Target: GbsR/MarR family transcriptional regulator, from Paracoccaceae (possibly one domain of it): MSENPVDRFIETMGLMSQGDGGTRISGQILAYLLTEGEPRTLQQMTEALSISKGSASTNARMLEMHGLAQRVSHLGARQDGWEAVAEPHLQLLSRLVGRFRQNYLVIEDLVASFPPERADARQRVEDFNQFYRQSADFFEEWLAHMSSGAEVPPPPGATGHPDPSAED

Starting binder, a 64-residue minibinder: MSIFERYPEELRRLYDEYERRLAELREEAKKNGLSEEEVRRKVYRIDIEYFFKMQQVLNDFMNQ

The two are predicted to dock like this:
């Protein structure tokens, strides 16, 4: 493991992405773009992360599709750059909340079909499922606080798409 | 205490620490006359730091 804190952050973000159902490389690219703070080319990604140009291209496009990175062309002639979107942590947290709520609903529906002779299994699964519900509730409150930029707001009751139009 | 009880408490502790860091930044901003842009950048850095810490807590819990 690298003792360089930036490299360690990049590596850790890759592992977290992998654990969340994404790819290790897409997590590493996002972390790299966040730490650089300016647009980077695919070639720069390959050099910084020791990945192929094909992998850099595929995973950068994946990040773009998920609203976490965007392509920019302010490097002049022909070379595309990539940058993290503004405030990508809000996008990541919003996606996390959505995934946890979906997981909760899926598991809740499945466990409702457990037969009575499996009551212990049902209880264990319902207890586990509280992790997703409690986490989603907590992270949604945290997201609302970050988006407001103010005192801790009351928990939101709505599930709409929040507008990230906070001040620049 | 079960792991399902400890996990929410760890998240709450982390949130309380995050709130304390924001309060300290607001006091620093008043004392030193930080611009709104400077405050936003520092808030952004704190947000990222605590998002990362939250992800570590989730990862630790999921690997139990």
């Amino acid at each position: 493991m690298s003792e360089n804190p930036v490299d360690r952050f990049i590596e850790t973000m890759g592992l977290m992405s992998q654990g969340d159902g994404g790819t290790r490389i897409s997590g590493q690219i996002l972390a790299y773009l966040l730490t650089e703070g300016e647009p980077r080319t695919l070639q720069q990604m390959t050099e910084a992360l020791s990945i192929s140009k094909g992998s850099a291209s595929t995973n950068a496009r994946m990040l773009e599709m998920h609203g976490l990175a965007q392509r920019v062309s302010h490097l002049g002639a022909r070379q595309d750059g990539w940058e993290a979107v503004a405030e990508p942590h809000l996008q990541l947290l919003s996606r996390l909340v959505g995934r946890f709520r979906q997981n909760y609903l899926v598991i809740e529906d499945l466990v409702a079909s457990f037969p009575p002779e499996r009551a212990d299994a049902r209880q264990r699964v319902e207890d586990f499922n509280q992790f997703y519900r409690q986490s989603a509730d907590f992270f949604e409150e945290w997201l609302a606080h970050m988006s407001s930029g103010a005192e801790v707001p009351p928990p939101p009751g709505a599930t709409g798409h929040p507008d990230p139009s906070a001040e620049d | 205490m079960s792991i399902f009880e400890r996990y929410p408490e760890e998240l709450r502790r982390l949130y309380d620490e995050y709130e304390r860091r924001l309060a300290e930044l607001r006091e620093e901003a008043k004392k030193n006359g930080l611009s709104e842009e400077e405050v936003r950048r520092k808030v952004y850095r704190i947000d990222i730091e605590y998002f990362f810490k939250m992800q570590q807590v989730l990862n630790d819990f999921m690997n139990q």

Every structure and every effect on binding described here is computed; none has been measured.

### Variant 1: positions 18 and 44

**Problem.** Two tyrosines of the binder are exchanged at once: Tyr18Trp on helix 1 and Tyr44Thr on helix 2. How does the pair affect binding compared with the starting design?

**Solution.** Tyr18Trp/Tyr44Thr is predicted to boost binding strongly. Tyr18 lies against the target's Trp142, His145 and Met146, and Trp18 keeps all three neighbors. Tyr44 rests on the target's Pro88 and His89, whereas Thr44 only grazes Ala86 and His89. Elsewhere, the binder's Phe51 gains contact with Trp142, while Glu19 loses its hydrogen bond to His145. A likely reason for the gain is that tryptophan offers a larger aromatic surface to this mostly nonpolar patch, though the two replacements are not separated. Both carry forward, so the current lead now has Trp18 and Thr44.

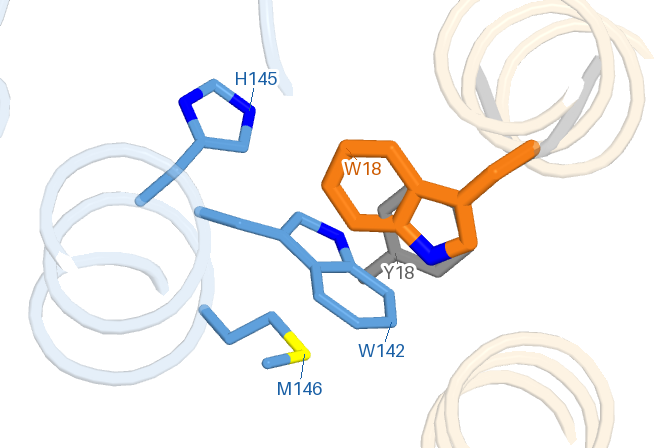
Tyr18Trp, with the old side chain in gray, the new one in orange and the target's Trp142, His145 and Met146 in blue. In every panel, a dashed line is a polar contact in that particular model; a bond that most other predictions lack is treated as absent in the text.

### Variant 2: positions 7, 12, 55 and 59

**Problem.** Four replacements enter the current lead together: Tyr7Asn and Arg12Asn on helix 1, and Gln55Asn and Asn59Lys on helix 2. What becomes of binding?

**Solution.** Predicted affinity is much lower, and the model cannot place this variant reliably on the target. In the current lead, Tyr7 lies on the target's Phe131 and hydrogen-bonds to Ser135. Gln55 has only slight contact with Met16 and Leu96, and Arg12 and Asn59 have no lasting target contact. Tyr7 therefore has the most to lose, since asparagine is smaller and has no aromatic ring to set against Phe131. That remains an inference, because four replacements arrive together. The current lead stays.

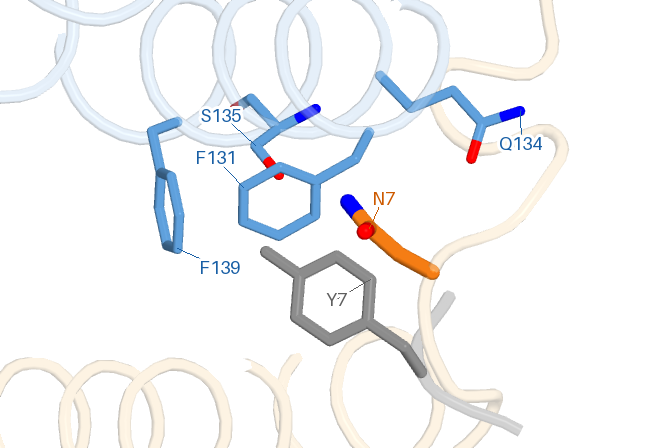
Tyr7Asn, with the variant laid onto the earlier design's pose, near the target's Phe131, Gln134, Ser135 and Phe139.

### Variant 3: positions 15 and 51

**Problem.** Glutamine replaces an aromatic residue on each helix: Tyr15Gln on helix 1 and Phe51Gln on helix 2. Can its polar side chain serve in both places?

**Solution.** This variant is predicted to diminish binding severely. Gln15 still lies against the target's Phe138 and Trp142, as Tyr15 does. The larger change is at position 51. Phe51 is in firm contact with Met16, His89, Leu92, Leu93 and Trp142, but Gln51 touches the first four only lightly and loses Trp142. Leu11 also gives up Phe139, and Phe4 gains Asp127. A polar amide is probably a poor substitute for an aromatic ring beside two leucines, although position 15 may share the blame. Neither replacement is kept.

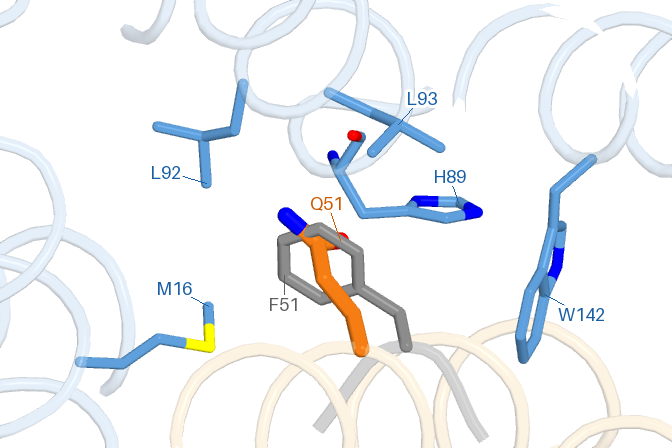
Phe51Gln, with the target's Met16, His89, Leu92, Leu93 and Trp142.

### Variant 4: positions 26 and 50

**Problem.** Arg26Lys, on helix 1, preserves a positive charge. Tyr50Glu, on helix 2, trades an aromatic ring for a negative charge. What is their joint effect on the current lead?

**Solution.** Predicted affinity is lower. Position 26 has no lasting contact with the target before or after the replacement, so the contacts point to position 50. There, Tyr50 lies against the target's Trp142, while Glu50 merely brushes it. A charged side chain without a ring is likely a weaker partner for tryptophan. The lead is unchanged.

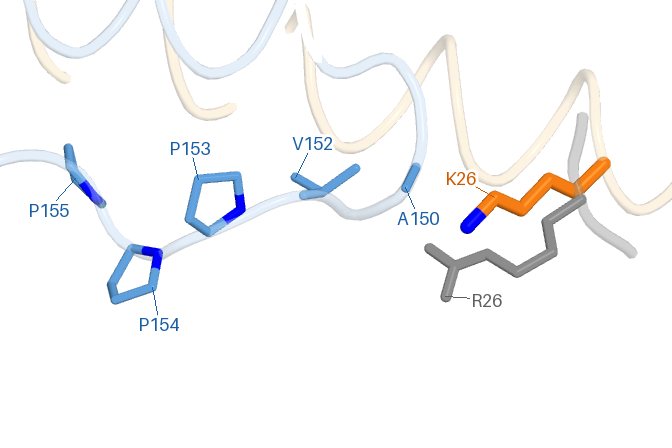
Arg26Lys, with the target's Ala150, Val152, Pro153, Pro154 and Pro155.

### Variant 5: positions 7 and 44

**Problem.** Tyr7Asn is tried again on helix 1, this time with only one companion, Thr44Val on helix 2. Does the current lead tolerate the pair?

**Solution.** It does not: predicted affinity is much lower. Asn7 still meets the target's Phe131, but the hydrogen bond from position 7 to Ser135 is gone. Val44 makes firmer contact with His89 than Thr44 does. The whole pose shifts as well: Phe51 gains Leu96, while Leu11 loses Phe139 and Leu58 loses Leu96. Losing tyrosine's ring and its hydrogen bond plausibly contributes, but the role of Val44 cannot be separated out. Tyr7 and Thr44 remain in the lead.

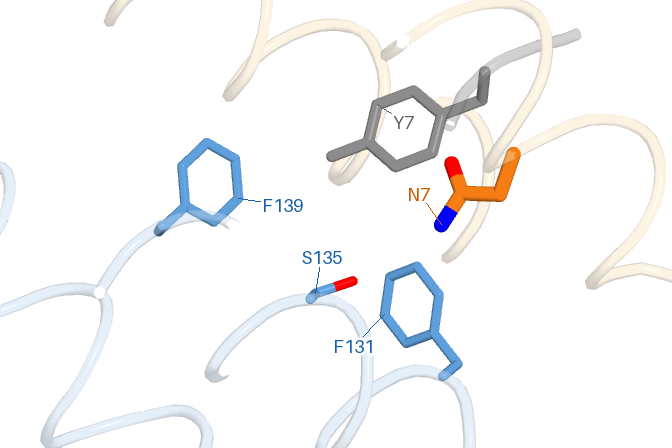
Tyr7Asn, with the target's Phe131, Ser135 and Phe139.

### Variant 6: positions 61 and 62

**Problem.** Near the end of helix 2, two neighboring nonpolar residues become polar: Phe61Asn and Met62Gln. What happens to the predicted complex?

**Solution.** Predicted affinity is much lower, and the binder no longer settles into a dependable modelled position. In the current lead, Phe61 and Met62 both lie against the target's Phe131. Polar amides probably suit that aromatic surface less well, and here both nonpolar partners disappear together. Which loss matters more is unknown. Phe61 and Met62 stay.

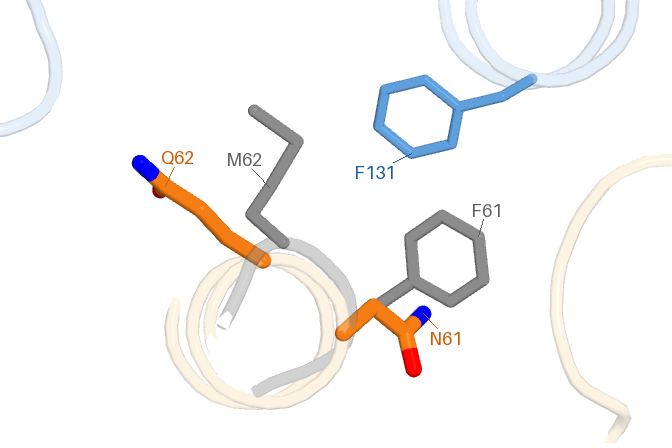
Phe61Asn and Met62Gln, with the variant laid onto the earlier design's pose, near the target's Phe131.

### Variant 7: positions 19 and 47

**Problem.** Two acidic residues lose their charge: Glu19Ala on helix 1 and Asp47Asn on helix 2. Does the current lead need those negative charges?

**Solution.** Apparently not, since predicted affinity is higher. Glu19 only skims the target's His145, and Ala19 only skims Val152. Asp47 contacts His89 and Met146 but sits close to the target's Glu87, which is also negative; Asn47 keeps Met146 and removes the like charge. Thr44 now reaches Glu87 and Phe52 reaches Phe9, although Trp18 loses His145 and Met146. Relief of repulsion near Glu87 is a reasonable explanation, but the two replacements are tested only as a pair. Ala19 and Asn47 both join the current lead.

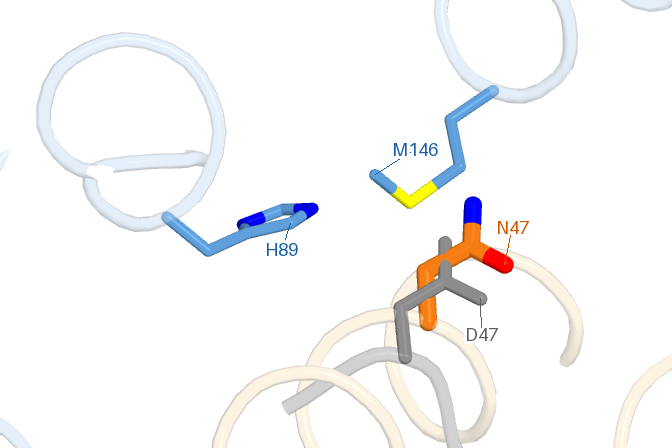
Asp47Asn, with the target's His89 and Met146.

### Variant 8: positions 43 and 48

**Problem.** On helix 2, Val43Arg introduces a long, positively charged side chain, and Ile48Ala trims a nonpolar one. How does the new lead respond?

**Solution.** The pair is predicted to diminish binding. Val43 has no lasting target contact, and Arg43 adds only a faint one with Gly149. Ala48 stays against the target's His89, just as Ile48 does. Around them, Trp18 recovers His145 and Met146, but Tyr50 and Phe51 both lose Trp142, and Met54 loses Phe138. Reduced aromatic contact with Trp142 may explain the decline, yet neither replacement can be singled out as its source. The lead keeps Val43 and Ile48.

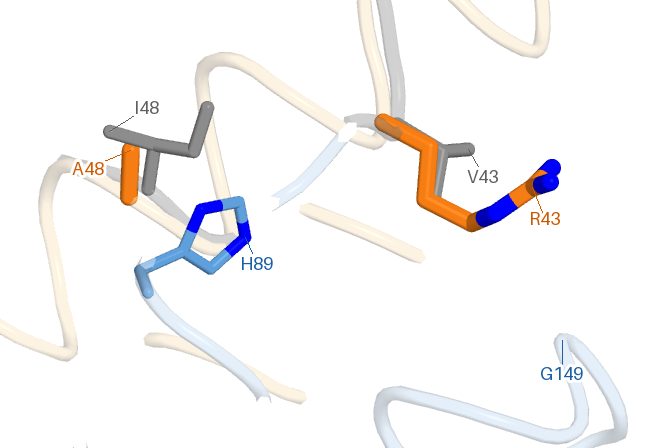
Val43Arg and Ile48Ala, with the target's His89 and Gly149.

### Variant 9: positions 7 and 15

**Problem.** Both tyrosines facing the target from helix 1 are replaced, through Tyr7Ile and Tyr15His. Can a nonpolar side chain and a smaller ring stand in for them?

**Solution.** Predicted affinity is much lower. Tyr7 meets the target's Phe131 and hydrogen-bonds to Ser135; Ile7 retains only a light touch on Ser135. Tyr15 reaches Phe138, Trp142, His145 and Pro156, of which His15 keeps just a weak contact with Trp142. The pose shifts too. Trp18 gains Met146, and Asn47 gains contact and a hydrogen bond with His89, while Thr44 loses Glu87 and Phe51 loses His89. The likeliest reason is the loss of aromatic surface at two places, with no way to divide the effect. Both tyrosines stay.

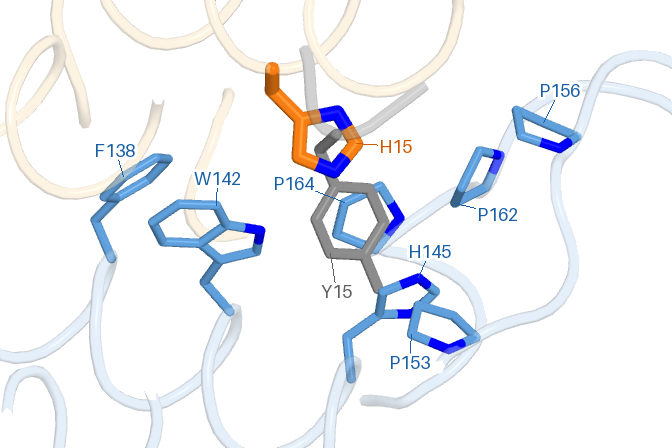
Tyr15His, with the target's Phe138, Trp142, His145 and Pro156 among the residues drawn.

### Variant 10: positions 15 and 51

**Problem.** Nonpolar but non-aromatic side chains now take two aromatic positions: Tyr15Leu on helix 1 and Phe51Val on helix 2. Is nonpolar character enough?

**Solution.** Not by this prediction, which puts affinity lower than the current lead's. Leu15 keeps the target's Phe138 and Trp142 and gains Val152, but loses His145 and Pro156. Val51 keeps Leu93 and Trp142 but gives up His89 and Leu92. In a shifted pose, Trp18 gains Met146 and Asn47 gains contact and a hydrogen bond with His89; Leu11 loses Phe139, Thr44 loses Glu87 and Phe52 loses Phe9. Smaller side chains probably cover less of the target here. Tyr15 and Phe51 remain.

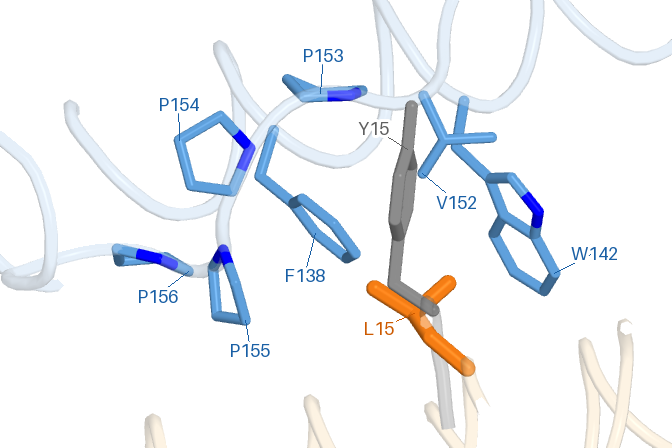
Tyr15Leu, with the target's Phe138, Trp142, Val152 and Pro156 among the residues drawn.

### Variant 11: positions 15 and 47

**Problem.** Tyr15Leu returns on helix 1, now joined by Asn47Met on helix 2. What does this combination do?

**Solution.** It is predicted to diminish binding severely, and the model finds no trustworthy placement for the binder. In the lead, Tyr15 touches the target's Phe138, Trp142, His145 and Pro156, and Asn47 touches Met146. With no reliable new contacts to compare, the cause stays open. Leu15 does have a modelled place in the previous variant, which hints that Met47 adds to the trouble, but the companion replacements differ. The lead is kept as it was.

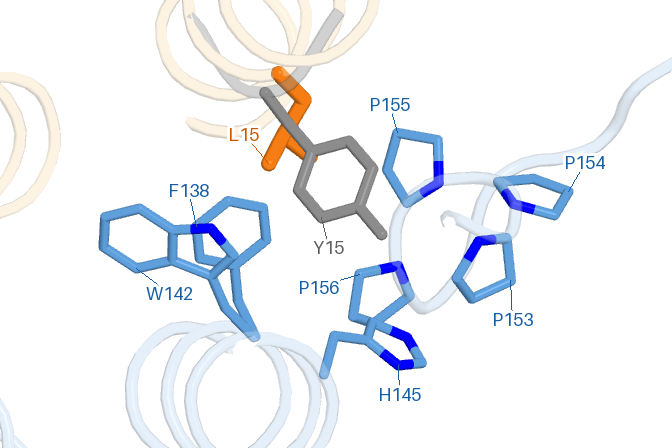
Tyr15Leu, with the variant laid onto the earlier design's pose, near the target's Phe138, Trp142, His145 and Pro156 among others.

### Variant 12: positions 16 and 62

**Problem.** Asp16Ser removes a charge from helix 1, while Met62Lys adds one to helix 2. Does the exchange help the current lead?

**Solution.** No, predicted affinity is lower. Position 16 has only a slight contact with the target's Pro155 in either form. Met62 lies on Phe131; Lys62 abandons it for a salt bridge with the target's Asp20, but also comes near Arg99, which carries the same charge as lysine. Leu58 gains Phe139, and Phe51 loses Trp142. The new salt bridge may not repay the lost nonpolar contact and the nearby repulsion. Asp16 and Met62 stay.

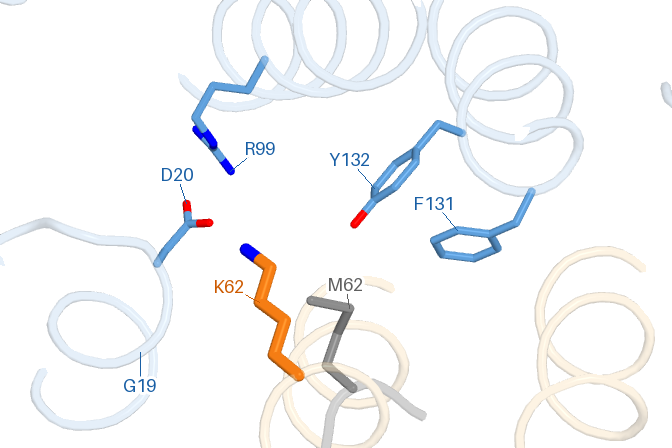
Met62Lys, with the target's Gly19, Asp20, Arg99, Phe131 and Tyr132.

### Variant 13: positions 8 and 47

**Problem.** Larger or more nonpolar side chains go in on both helices: Pro8Phe on helix 1 and Asn47Leu on helix 2. Do they strengthen the current lead?

**Solution.** Predicted affinity is much lower, even though both new side chains gain contacts. Phe8 meets the target's Gln134 and Ser135, where Pro8 only grazes Gln134, and Leu47 adds His89 to Met146. Yet the pose shifts: Trp18 gains Met146 and Ile48 gains Leu34, but Thr44 loses Glu87, Tyr50 loses Trp142 and Phe51 loses His89. Perhaps the added bulk disturbs contacts elsewhere, though the contacts do not settle the matter. Neither replacement is adopted.

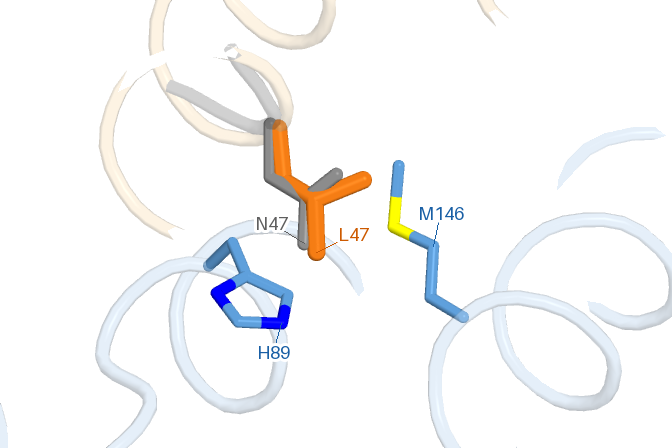
Asn47Leu, with the old binder laid onto the new pose, near the target's His89 and Met146.

### Variant 14: positions 8, 48, 51 and 61

**Problem.** Four replacements are combined: Pro8Met on helix 1, and Ile48Ala, Phe51Tyr and Phe61Tyr on helix 2. What is their net effect?

**Solution.** Together they are predicted to boost binding. Met8 makes firm contact with the target's Gln134, which Pro8 only grazes. Ala48 keeps His89, and Tyr61 keeps Phe131. Tyr51 holds on to His89, Leu92 and Leu93 but lets go of Trp142. Nearby, Phe4 gains Gln134, and Trp18 regains His145 and Met146. One plausible reading is that the two tyrosines preserve the aromatic contacts while Met8 adds a new one, but no single replacement can claim the gain. All four enter the current lead.

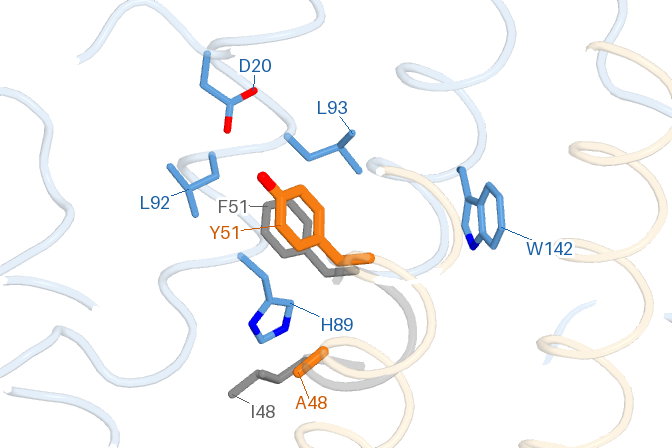
Ile48Ala and Phe51Tyr, with the target's Asp20, His89, Leu92, Leu93 and Trp142.

### Variant 15: positions 16 and 26

**Problem.** Two charged positions on helix 1 are altered: Asp16Arg, which reverses a charge, and Arg26His. How sensitive is the current lead to them?

**Solution.** Hardly at all, as predicted affinity is essentially unchanged. Neither Asp16 nor Arg16 has a lasting contact with the target. Arg26 rests on the target's Ala150, and His26 rests on Glu151 instead. One modest contact replaces another, which probably accounts for the flat result. The lead keeps Asp16 and Arg26.

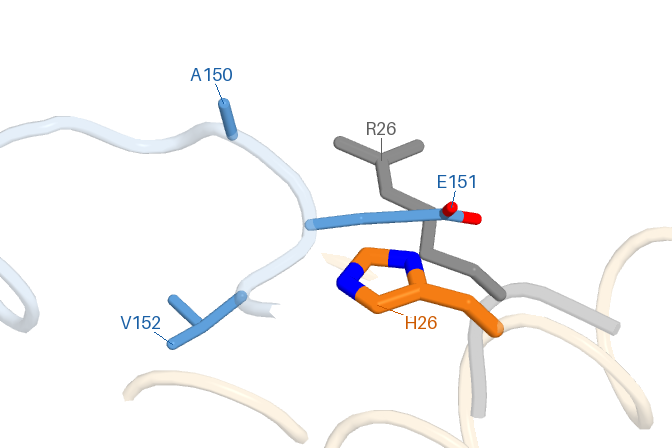
Arg26His, with the target's Ala150, Glu151 and Val152.

### Variant 16: positions 22 and 54

**Problem.** Leu22Ile changes the shape of a nonpolar side chain on helix 1, and Met54Ala shortens one on helix 2. What do they cost or gain?

**Solution.** Neither a clear cost nor a gain appears: predicted affinity stays about level. Leu22 touches the target's Val152, while Ile22 has no lasting contact. Met54 meets Phe139 and Trp142, and Ala54 keeps only Trp142. Meanwhile, the side chain of Arg26 gains a hydrogen bond to the backbone of the target's Gly149. That may offset part of the loss, but the contacts alone do not prove it. The current lead is retained.

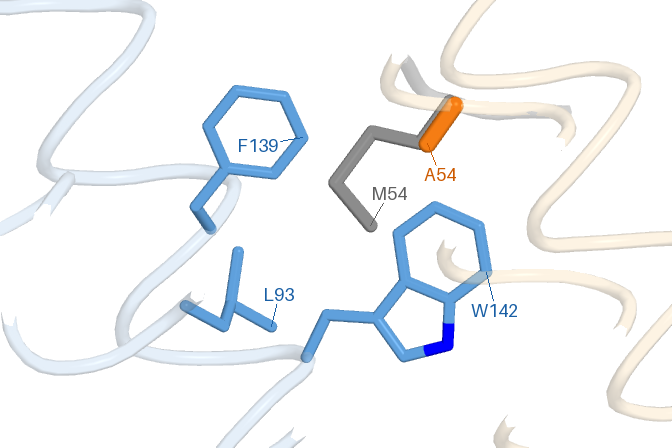
Met54Ala, with the target's Leu93, Phe139 and Trp142.

### Variant 17: positions 14, 22, 50 and 52

**Problem.** Four replacements span both helices: Leu14Glu and Leu22Phe on helix 1, and Tyr50Asp and Phe52Trp on helix 2. Does the current lead absorb them?

**Solution.** No; this variant is predicted to diminish binding severely. Leu14 has no lasting contact in the current lead, and Glu14 just brushes the target's Trp142. Asp50 also brushes Trp142, where Tyr50 makes firm contact. Phe22 trades Val152 for Gly149 and Ala150, Trp52 keeps Met13 and Met16, and Gln55 loses Met16. Acidic side chains are probably poor company for Trp142, in keeping with the earlier Tyr50Glu result, though four replacements share the outcome. None is kept.

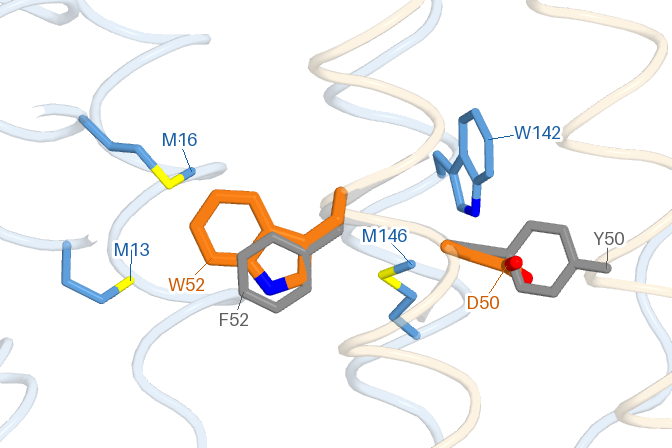
Tyr50Asp and Phe52Trp, with the target's Met13, Met16, Trp142 and Met146.

### Variant 18: positions 11 and 58

**Problem.** Two leucines are exchanged for other branched nonpolar residues: Leu11Ile on helix 1 and Leu58Val on helix 2. Does the exact side chain matter?

**Solution.** Little, it seems: predicted affinity is much the same as the current lead's. Ile11 keeps the target's Phe138 and Phe139. Val58 keeps Phe100 and gains Phe139, but loses Leu96 and Phe131. Phe4 gains Gln130, Met62 gains Phe100, and Trp18 loses His145. Nonpolar character is preserved at both positions, which may be why the gains and losses roughly balance. The lead keeps both leucines.

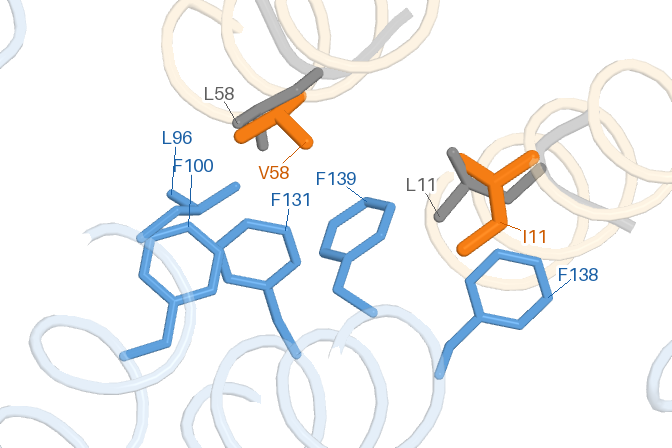
Leu11Ile and Leu58Val, with the target's Leu96, Phe100, Phe131, Phe138 and Phe139.

### The final design

The best design overall is the lead established by variant 14. It differs from the start by Pro8Met, Tyr18Trp, Glu19Ala, Tyr44Thr, Asp47Asn, Ile48Ala, Phe51Tyr and Phe61Tyr, and its predicted affinity is much higher.

Final binder: MSIFERYMEELRRLYDEWARRLAELREEAKKNGLSEEEVRRKVTRINAEYYFKMQQVLNDYMNQ

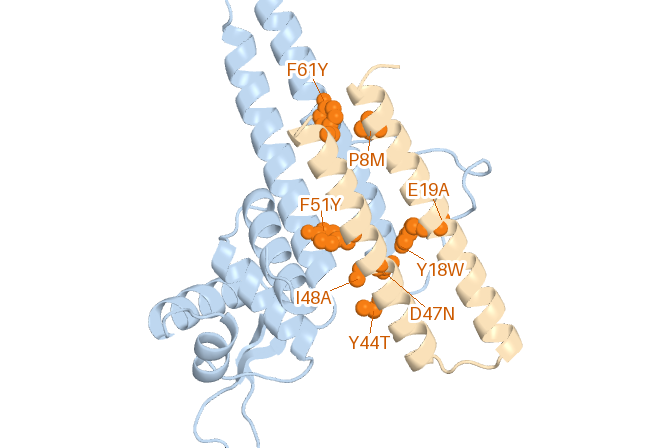
The whole final complex, with the target in pale blue, the binder in pale orange and the side chains that differ from the start as orange spheres.

### What this target wants from a binder

The predictions favor two helices that present aromatic and nonpolar side chains to a largely nonpolar target surface. On helix 1, tyrosine is favored at position 7, against Phe131 and Ser135, and at position 15, against Phe138, Trp142 and His145. Every replacement tried at either position accompanies a lower predicted affinity, though always alongside other edits. Tryptophan at 18 belongs to a strongly improved pair, and methionine at 8 to an improved set.

On helix 2, the predictions favor an aromatic residue at 51, beside His89, Leu92 and Leu93, and tyrosine at 50, beside Trp142. Around Phe131, an aromatic residue at 61 and methionine at 62 look preferable to polar or charged ones. Asparagine at 47 fares better than aspartate, methionine or leucine in the combinations tried. Positions 11 and 58 accept other branched nonpolar residues, and changes at 16 and 26 seem to matter little.

What to avoid, on these predictions, is acidic side chains facing Trp142 or close to Glu87, polar replacements for the aromatic residues, and added bulk that gains a local contact while the rest of the interface shifts.